The target is an ANTAR domain-containing protein from Mycobacteriaceae, with the sequence: MGGQVLRVSLSPTVTSLTESALADEILLLASISRLQALAGQHAIIAALMGRLGRDPAATLSFLERDLGLPSPQSVTEVRAEVFANRYYSDSA

The starting nanobody, numbered sequentially along its chain, is: QLQLVESGGGLVQAGGSMRLSCAASRNIGNYFVGWHRQAPGKQRELVAKIILAITFYADSVKGRFTISRDNTKNTVYLQMNSLKVEDTAVYYCAASLSPNSYSYWGQGTQVTVSS

All structures and binding outcomes described here are predicted by a model, not measured.

The first step puts asparagine in place of Lys49 and arginine in place of Ile54, both in the binder's CDR2, and predicted affinity falls sharply. In the starting design, Lys49 forms a salt bridge with target Glu81, and Ile54 rests against target Leu28 and Ser31. The variant cannot be placed reliably, so the loss of charge pairing and nonpolar packing is only a plausible cause. The starting design remains the reference, the best design so far.

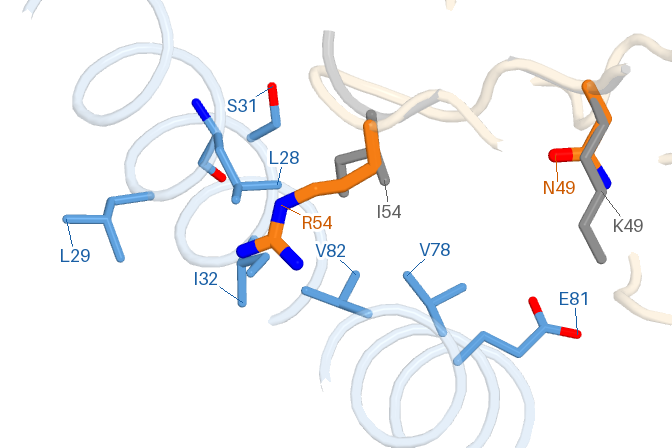
Asparagine in place of Lys49 and arginine in place of Ile54, overlaid on the earlier pose near target Leu28, Ser31 and Glu81, with old side chains gray, new ones orange and target residues blue. Only one of the repeated predictions is pictured each time, with dashes for its possible hydrogen bonds; the text follows the consensus of the predictions, so the two can differ.

With phenylalanine in place of Ile51 in CDR2 and lysine in place of Asn100 in CDR3, the nanobody is expected to be a weaker binder. Ile51 contacts target Leu35, while Asn100 only grazes target Glu77 and Glu81. The ring may be too bulky, but there is no dependable pose to confirm this.

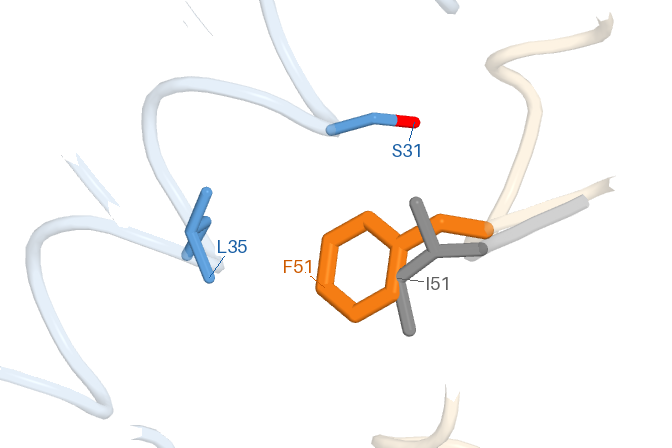
Phenylalanine in place of Ile51, beside target Ser31 and Leu35.

Isoleucine in place of Gly29 in CDR1 and phenylalanine in place of Pro99 in CDR3 leave predicted affinity about level, and neither is kept. Position 29 makes no lasting contact in either form. Proline meets target Ser74 and Glu77, whereas phenylalanine covers Glu77, Val78 and Glu81. The broader packing may be offset elsewhere, since binder Lys49 loses its salt bridge and Asn30 its hydrogen bond to the backbone of target Gly68.

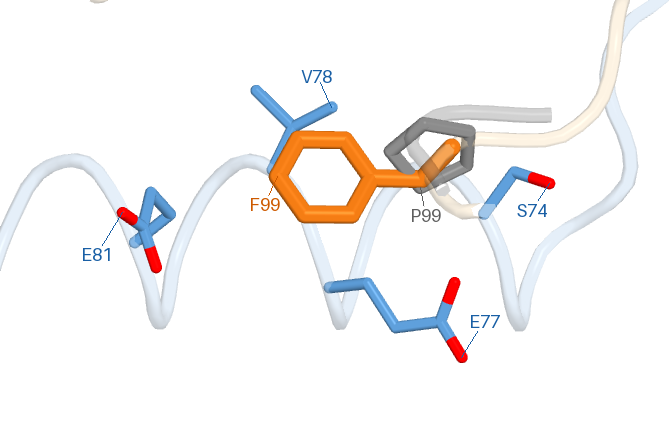
Phenylalanine in place of Pro99, with target Ser74, Glu77, Val78 and Glu81.

Next, CDR3 receives methionine in place of Leu97 and arginine in place of Ser98, and the modelled interface improves. The flexible methionine keeps leucine's contacts with target Glu64 and Gly68 and reaches further along a target loop to Leu69 and Pro70. Where serine merely brushes target Ser74, arginine lies against Glu64 and forms a salt bridge with it. Either gain could be responsible, and both replacements enter the reference.

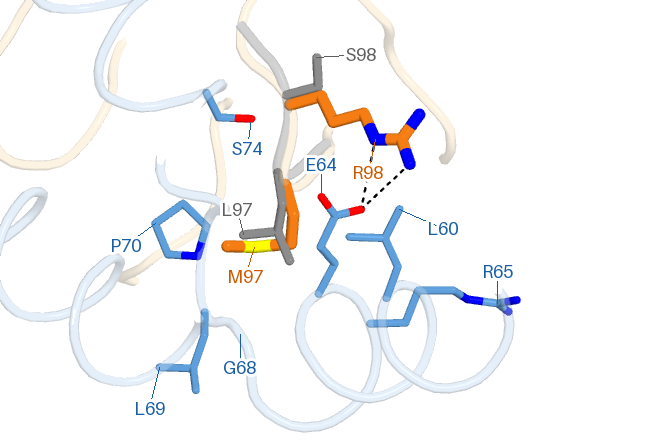
Methionine in place of Leu97 and arginine in place of Ser98, near target Glu64, Gly68, Leu69 and Pro70.

Valine in place of Ile51, together with tryptophan in place of Tyr102 in CDR3, raises predicted affinity. The smaller valine touches target Leu35 just as isoleucine does, and neither aromatic residue at 102 engages the target consistently. The contacts do not explain the gain, but this variant becomes the reference.

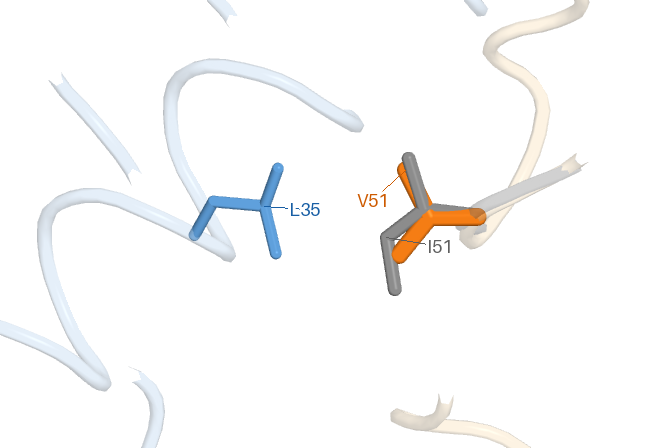
Valine in place of Ile51, beside target Leu35.

When aspartate is put in place of both Phe56 in CDR2 and Asn100, the modelled interface deteriorates severely. Phe56 packs against target Glu81 and Val82, and Asn100 in the current reference hydrogen-bonds to Glu81. Asp56 finds a hydrogen bond to target Asn85, but both new carboxylates sit near Glu81, and Asp100 also approaches target Glu77. Repulsion from this acidic helix probably compounds the loss of the ring.

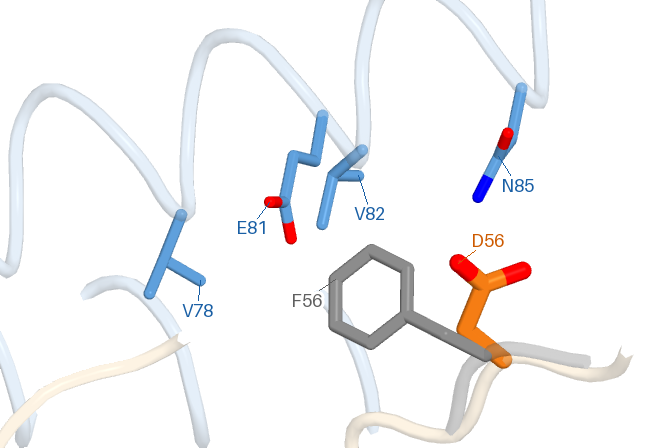
Aspartate in place of Phe56, with target Glu81, Val82 and Asn85.

The predicted effect of histidine in place of Asn100 and leucine in place of Ser103, both in CDR3, is roughly neutral. Histidine trades the hydrogen bond to target Glu81 for packing against Glu77 and Glu81, and leucine leans on target Arg65, which serine hardly reaches. Extra contact with these charged residues seems to offer little, and the reference is unchanged.

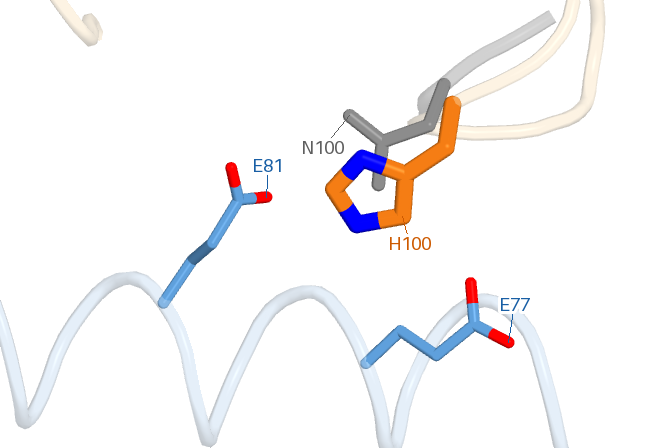
Histidine in place of Asn100, near target Glu77 and Glu81.

Threonine in place of Ala53 in CDR2 and phenylalanine in place of Arg98 make the design much less likely to bind, by the model. Alanine hydrogen-bonds to target Ser31 through its backbone, and threonine also bonds to that serine. Phenylalanine still lies against target Glu64 but cannot pair with its charge. The missing salt bridge is a likely cause, although the step does not separate the two replacements.

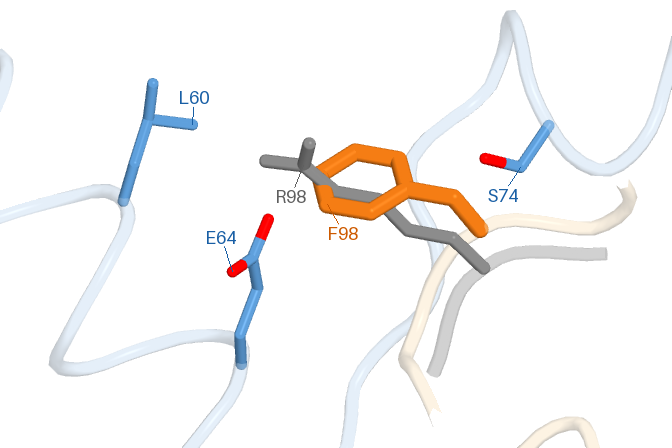
Phenylalanine in place of Arg98, with target Leu60, Glu64 and Ser74.

With tryptophan in place of Met97 and tyrosine in place of Arg98, predicted affinity falls steeply. The bulky tryptophan contacts target Glu64 and Arg65, giving up the loop from Gly68 to Pro70. Tyrosine stays against Glu64 but offers a neutral hydrogen bond where there was a salt bridge. Binder Asn30 also loses the contact with target Leu38 that it makes in the reference. Rigid rings appear to suit this site less well than flexible chains.

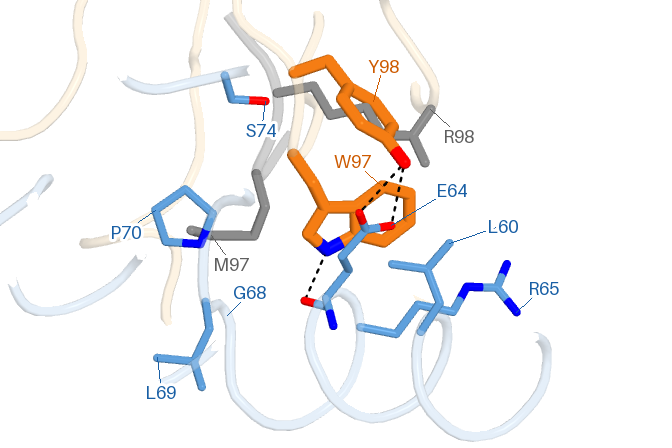
Tryptophan in place of Met97 and tyrosine in place of Arg98, near target Glu64, Arg65 and Gly68 to Pro70.

The following step places tyrosine in place of Phe32 in CDR1 and asparagine in place of Pro99, with a negative predicted effect. Tyrosine retains phenylalanine's contact with target Val78 and adds hydrogen bonds to Ser74. Asparagine exchanges proline's packing against target Ser74, Glu77 and Val78 for hydrogen bonds to Ser74 and Glu81. Polar groups must shed water to form such bonds, so these may not repay the lost packing.

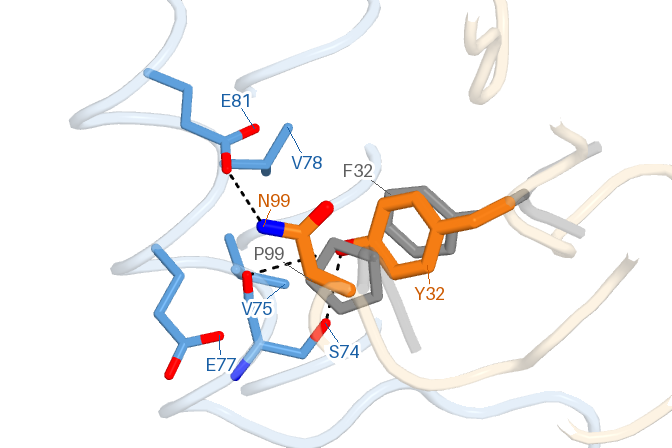
Tyrosine in place of Phe32 and asparagine in place of Pro99, with target Ser74, Val78 and Glu81.

Tyrosine in place of Asn30 in CDR1 and leucine in place of Met97 give what is expected to be a weaker binder. Tyrosine keeps the contact with target Leu38 and adds Arg34. Leucine, the starting residue at 97, holds target Glu64 and Gly68 but falls short of Leu69 and Pro70, which suggests that methionine's reach matters.

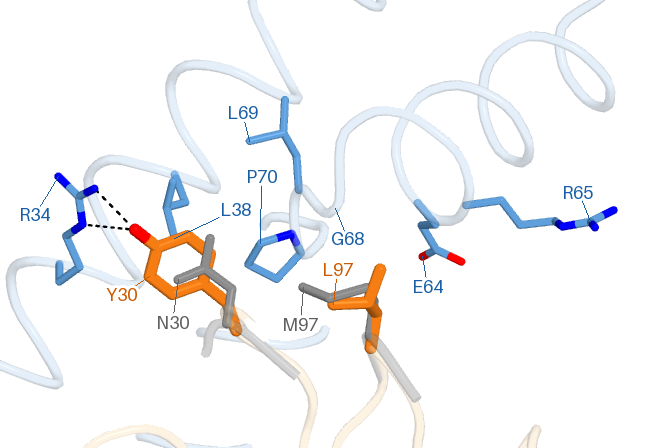
Tyrosine in place of Asn30 and leucine in place of Met97, with target Arg34, Leu38, Glu64 and Gly68 to Pro70.

For glycine in place of Ala53 and isoleucine in place of Pro99, the predicted effect is strongly negative. In the reference, the backbone of Ala53 bonds to target Ser31, and Pro99 sits against target Ser74, Glu77 and Val78. Both replacements could loosen their loops, but the variant's position is too uncertain for new contacts to be read.

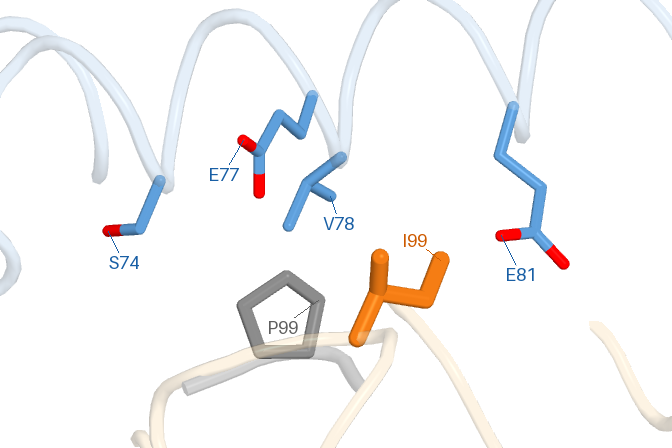
Isoleucine in place of Pro99, near target Ser74, Glu77, Val78 and Glu81.

Tyrosine in place of Arg26 in CDR1 and asparagine in place of Leu52 in CDR2 cause a large fall in predicted affinity. Arg26 only skims target Arg65, and tyrosine finds no stable partner. Leu52 spans target Ser31, Arg34 and Leu35, whereas asparagine touches Ser31 and hydrogen-bonds to Arg34 but leaves Leu35. Reduced hydrophobic cover on this helix is the likelier explanation.

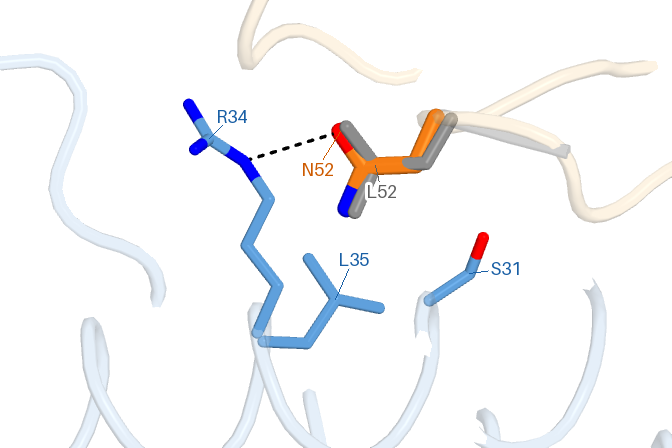
Asparagine in place of Leu52, with target Ser31, Arg34 and Leu35.

Leucine in place of Met97 is then paired with tyrosine in place of Pro99, and the modelled interface deteriorates markedly. Leucine again misses target Leu69 and Pro70. Tyrosine keeps proline's partners and hydrogen-bonds to target Ser74 and Glu81, while binder Asn100 loses its own bond to Glu81. The new bonds apparently cannot make up for these losses, or perhaps for the loss of proline's rigidity.

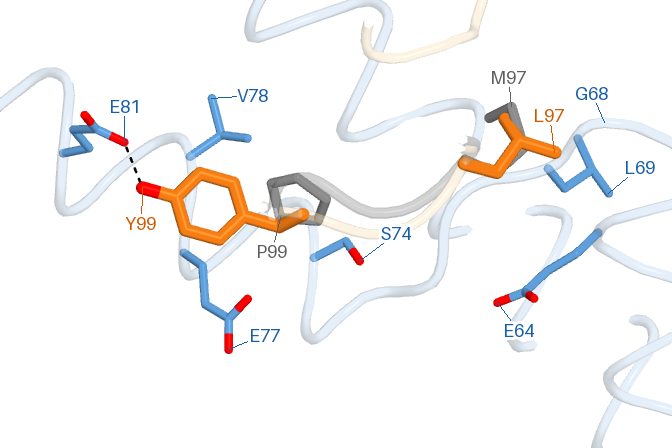
Leucine in place of Met97 and tyrosine in place of Pro99, near target Glu64, Gly68, Ser74 and Glu81.

A design with isoleucine in place of Phe32 and leucine in place of Ile54 is far less likely to bind, by the model. Ile32 scarcely reaches target Val78, on which the ring rests, and Leu54 keeps target Leu28 but exchanges Ser31 for Val82. The whole binder shifts, separating its Val51 from target Leu35 and its Leu52 from target Arg34. Since both replacements remain hydrophobic, shape seems to matter at one or both positions.

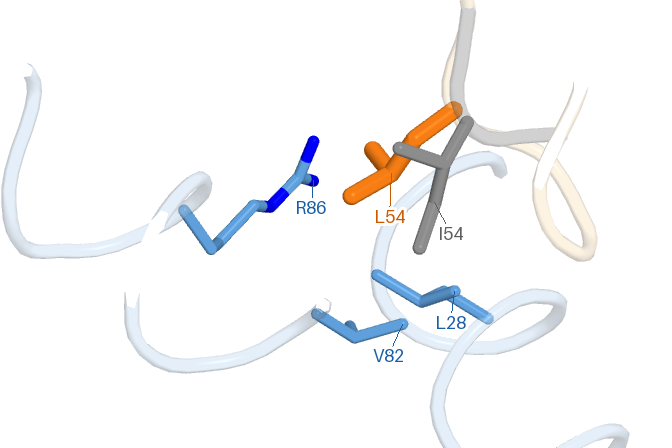
Leucine in place of Ile54, near target Leu28, Val82 and Arg86, with the old binder overlaid on the new pose.

With leucine in place of Phe56 and histidine in place of Met97, predicted affinity falls. Leucine preserves the contacts with target Glu81 and Val82 and adds Asn85, to which the backbone of binder Tyr57 now bonds. Histidine lies against target Glu64 and Arg65 and bonds to the Glu64 backbone, but abandons Gly68 to Pro70. Losing that loop may outweigh the added contacts.

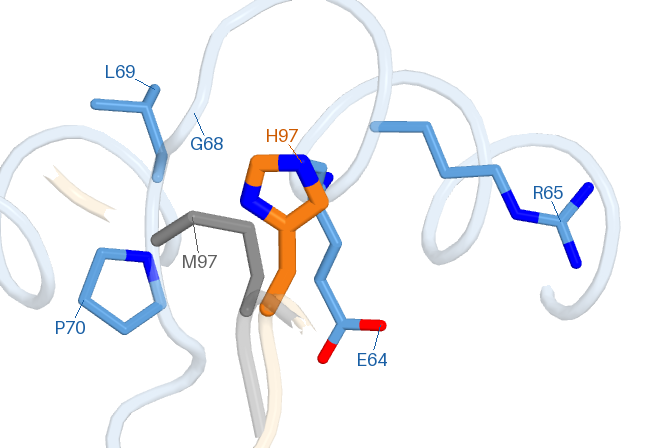
Histidine in place of Met97, with target Glu64, Arg65 and Gly68 to Pro70.

Isoleucine in place of Leu52 and glycine in place of Pro99 are expected to make a much weaker binder. Isoleucine meets the same target residues as leucine, namely Ser31, Arg34 and Leu35. Glycine retains only a faint contact with target Ser74 and none with Glu77 or Val78. Lost packing and a looser CDR3 are plausible causes, though altered branching at 52 may contribute.

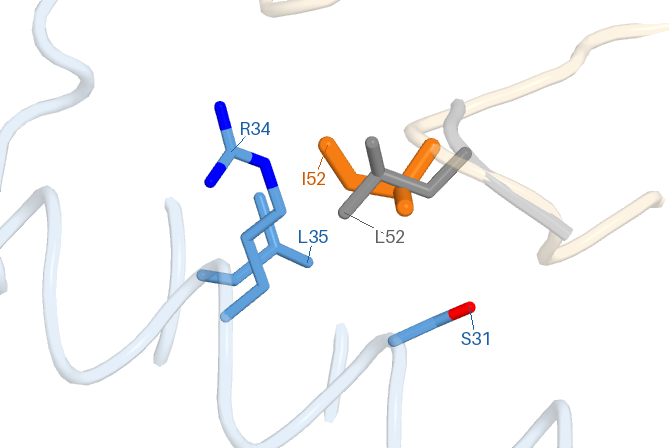
Isoleucine in place of Leu52, beside target Ser31, Arg34 and Leu35.

The best design overall carries valine in place of Ile51, methionine in place of Leu97, arginine in place of Ser98 and tryptophan in place of Tyr102. It is expected to be a much stronger binder than the starting nanobody, although its interface is predicted with only moderate confidence.

Its sequence is: QLQLVESGGGLVQAGGSMRLSCAASRNIGNYFVGWHRQAPGKQRELVAKIVLAITFYADSVKGRFTISRDNTKNTVYLQMNSLKVEDTAVYYCAASMRPNSWSYWGQGTQVTVSS

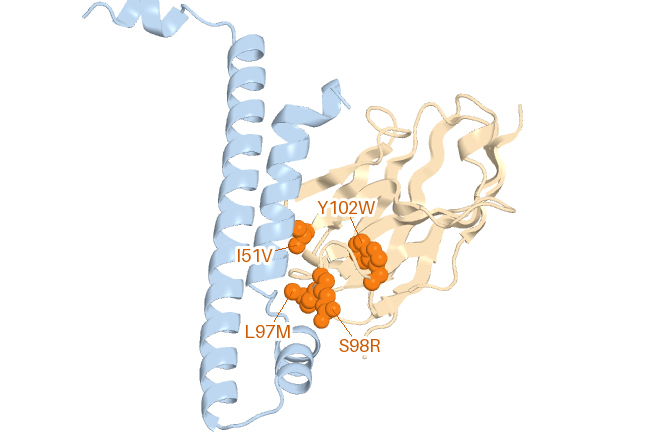
The final complex, with the target pale blue, the binder pale orange and the side chains that differ from the start as orange spheres.

Against this target, the predictions favor closely fitting nonpolar side chains supported by complementary charges. Binder Val51, Leu52 and Ile54 cover the target's helical surface from Leu28 to Leu35, where the backbone of binder Ala53 bonds to Ser31. The binder's aromatic Phe32 and Phe56 and compact Pro99 cover the target helix from Ser74 to Val82. Position 97 is best served by a long, flexible, nonpolar chain that reaches target Leu69 and Pro70. Positive residues at 49 and 98 pair with target Glu81 and Glu64 respectively, and a neutral polar residue suits position 100.

The predictions disfavor acidic residues near target Glu77 and Glu81, rings at binder positions 97 and 98, glycine at 99, and the exchange of nonpolar packing for hydrogen bonds. Because every step changes two residues, each of these single-position preferences remains an inference.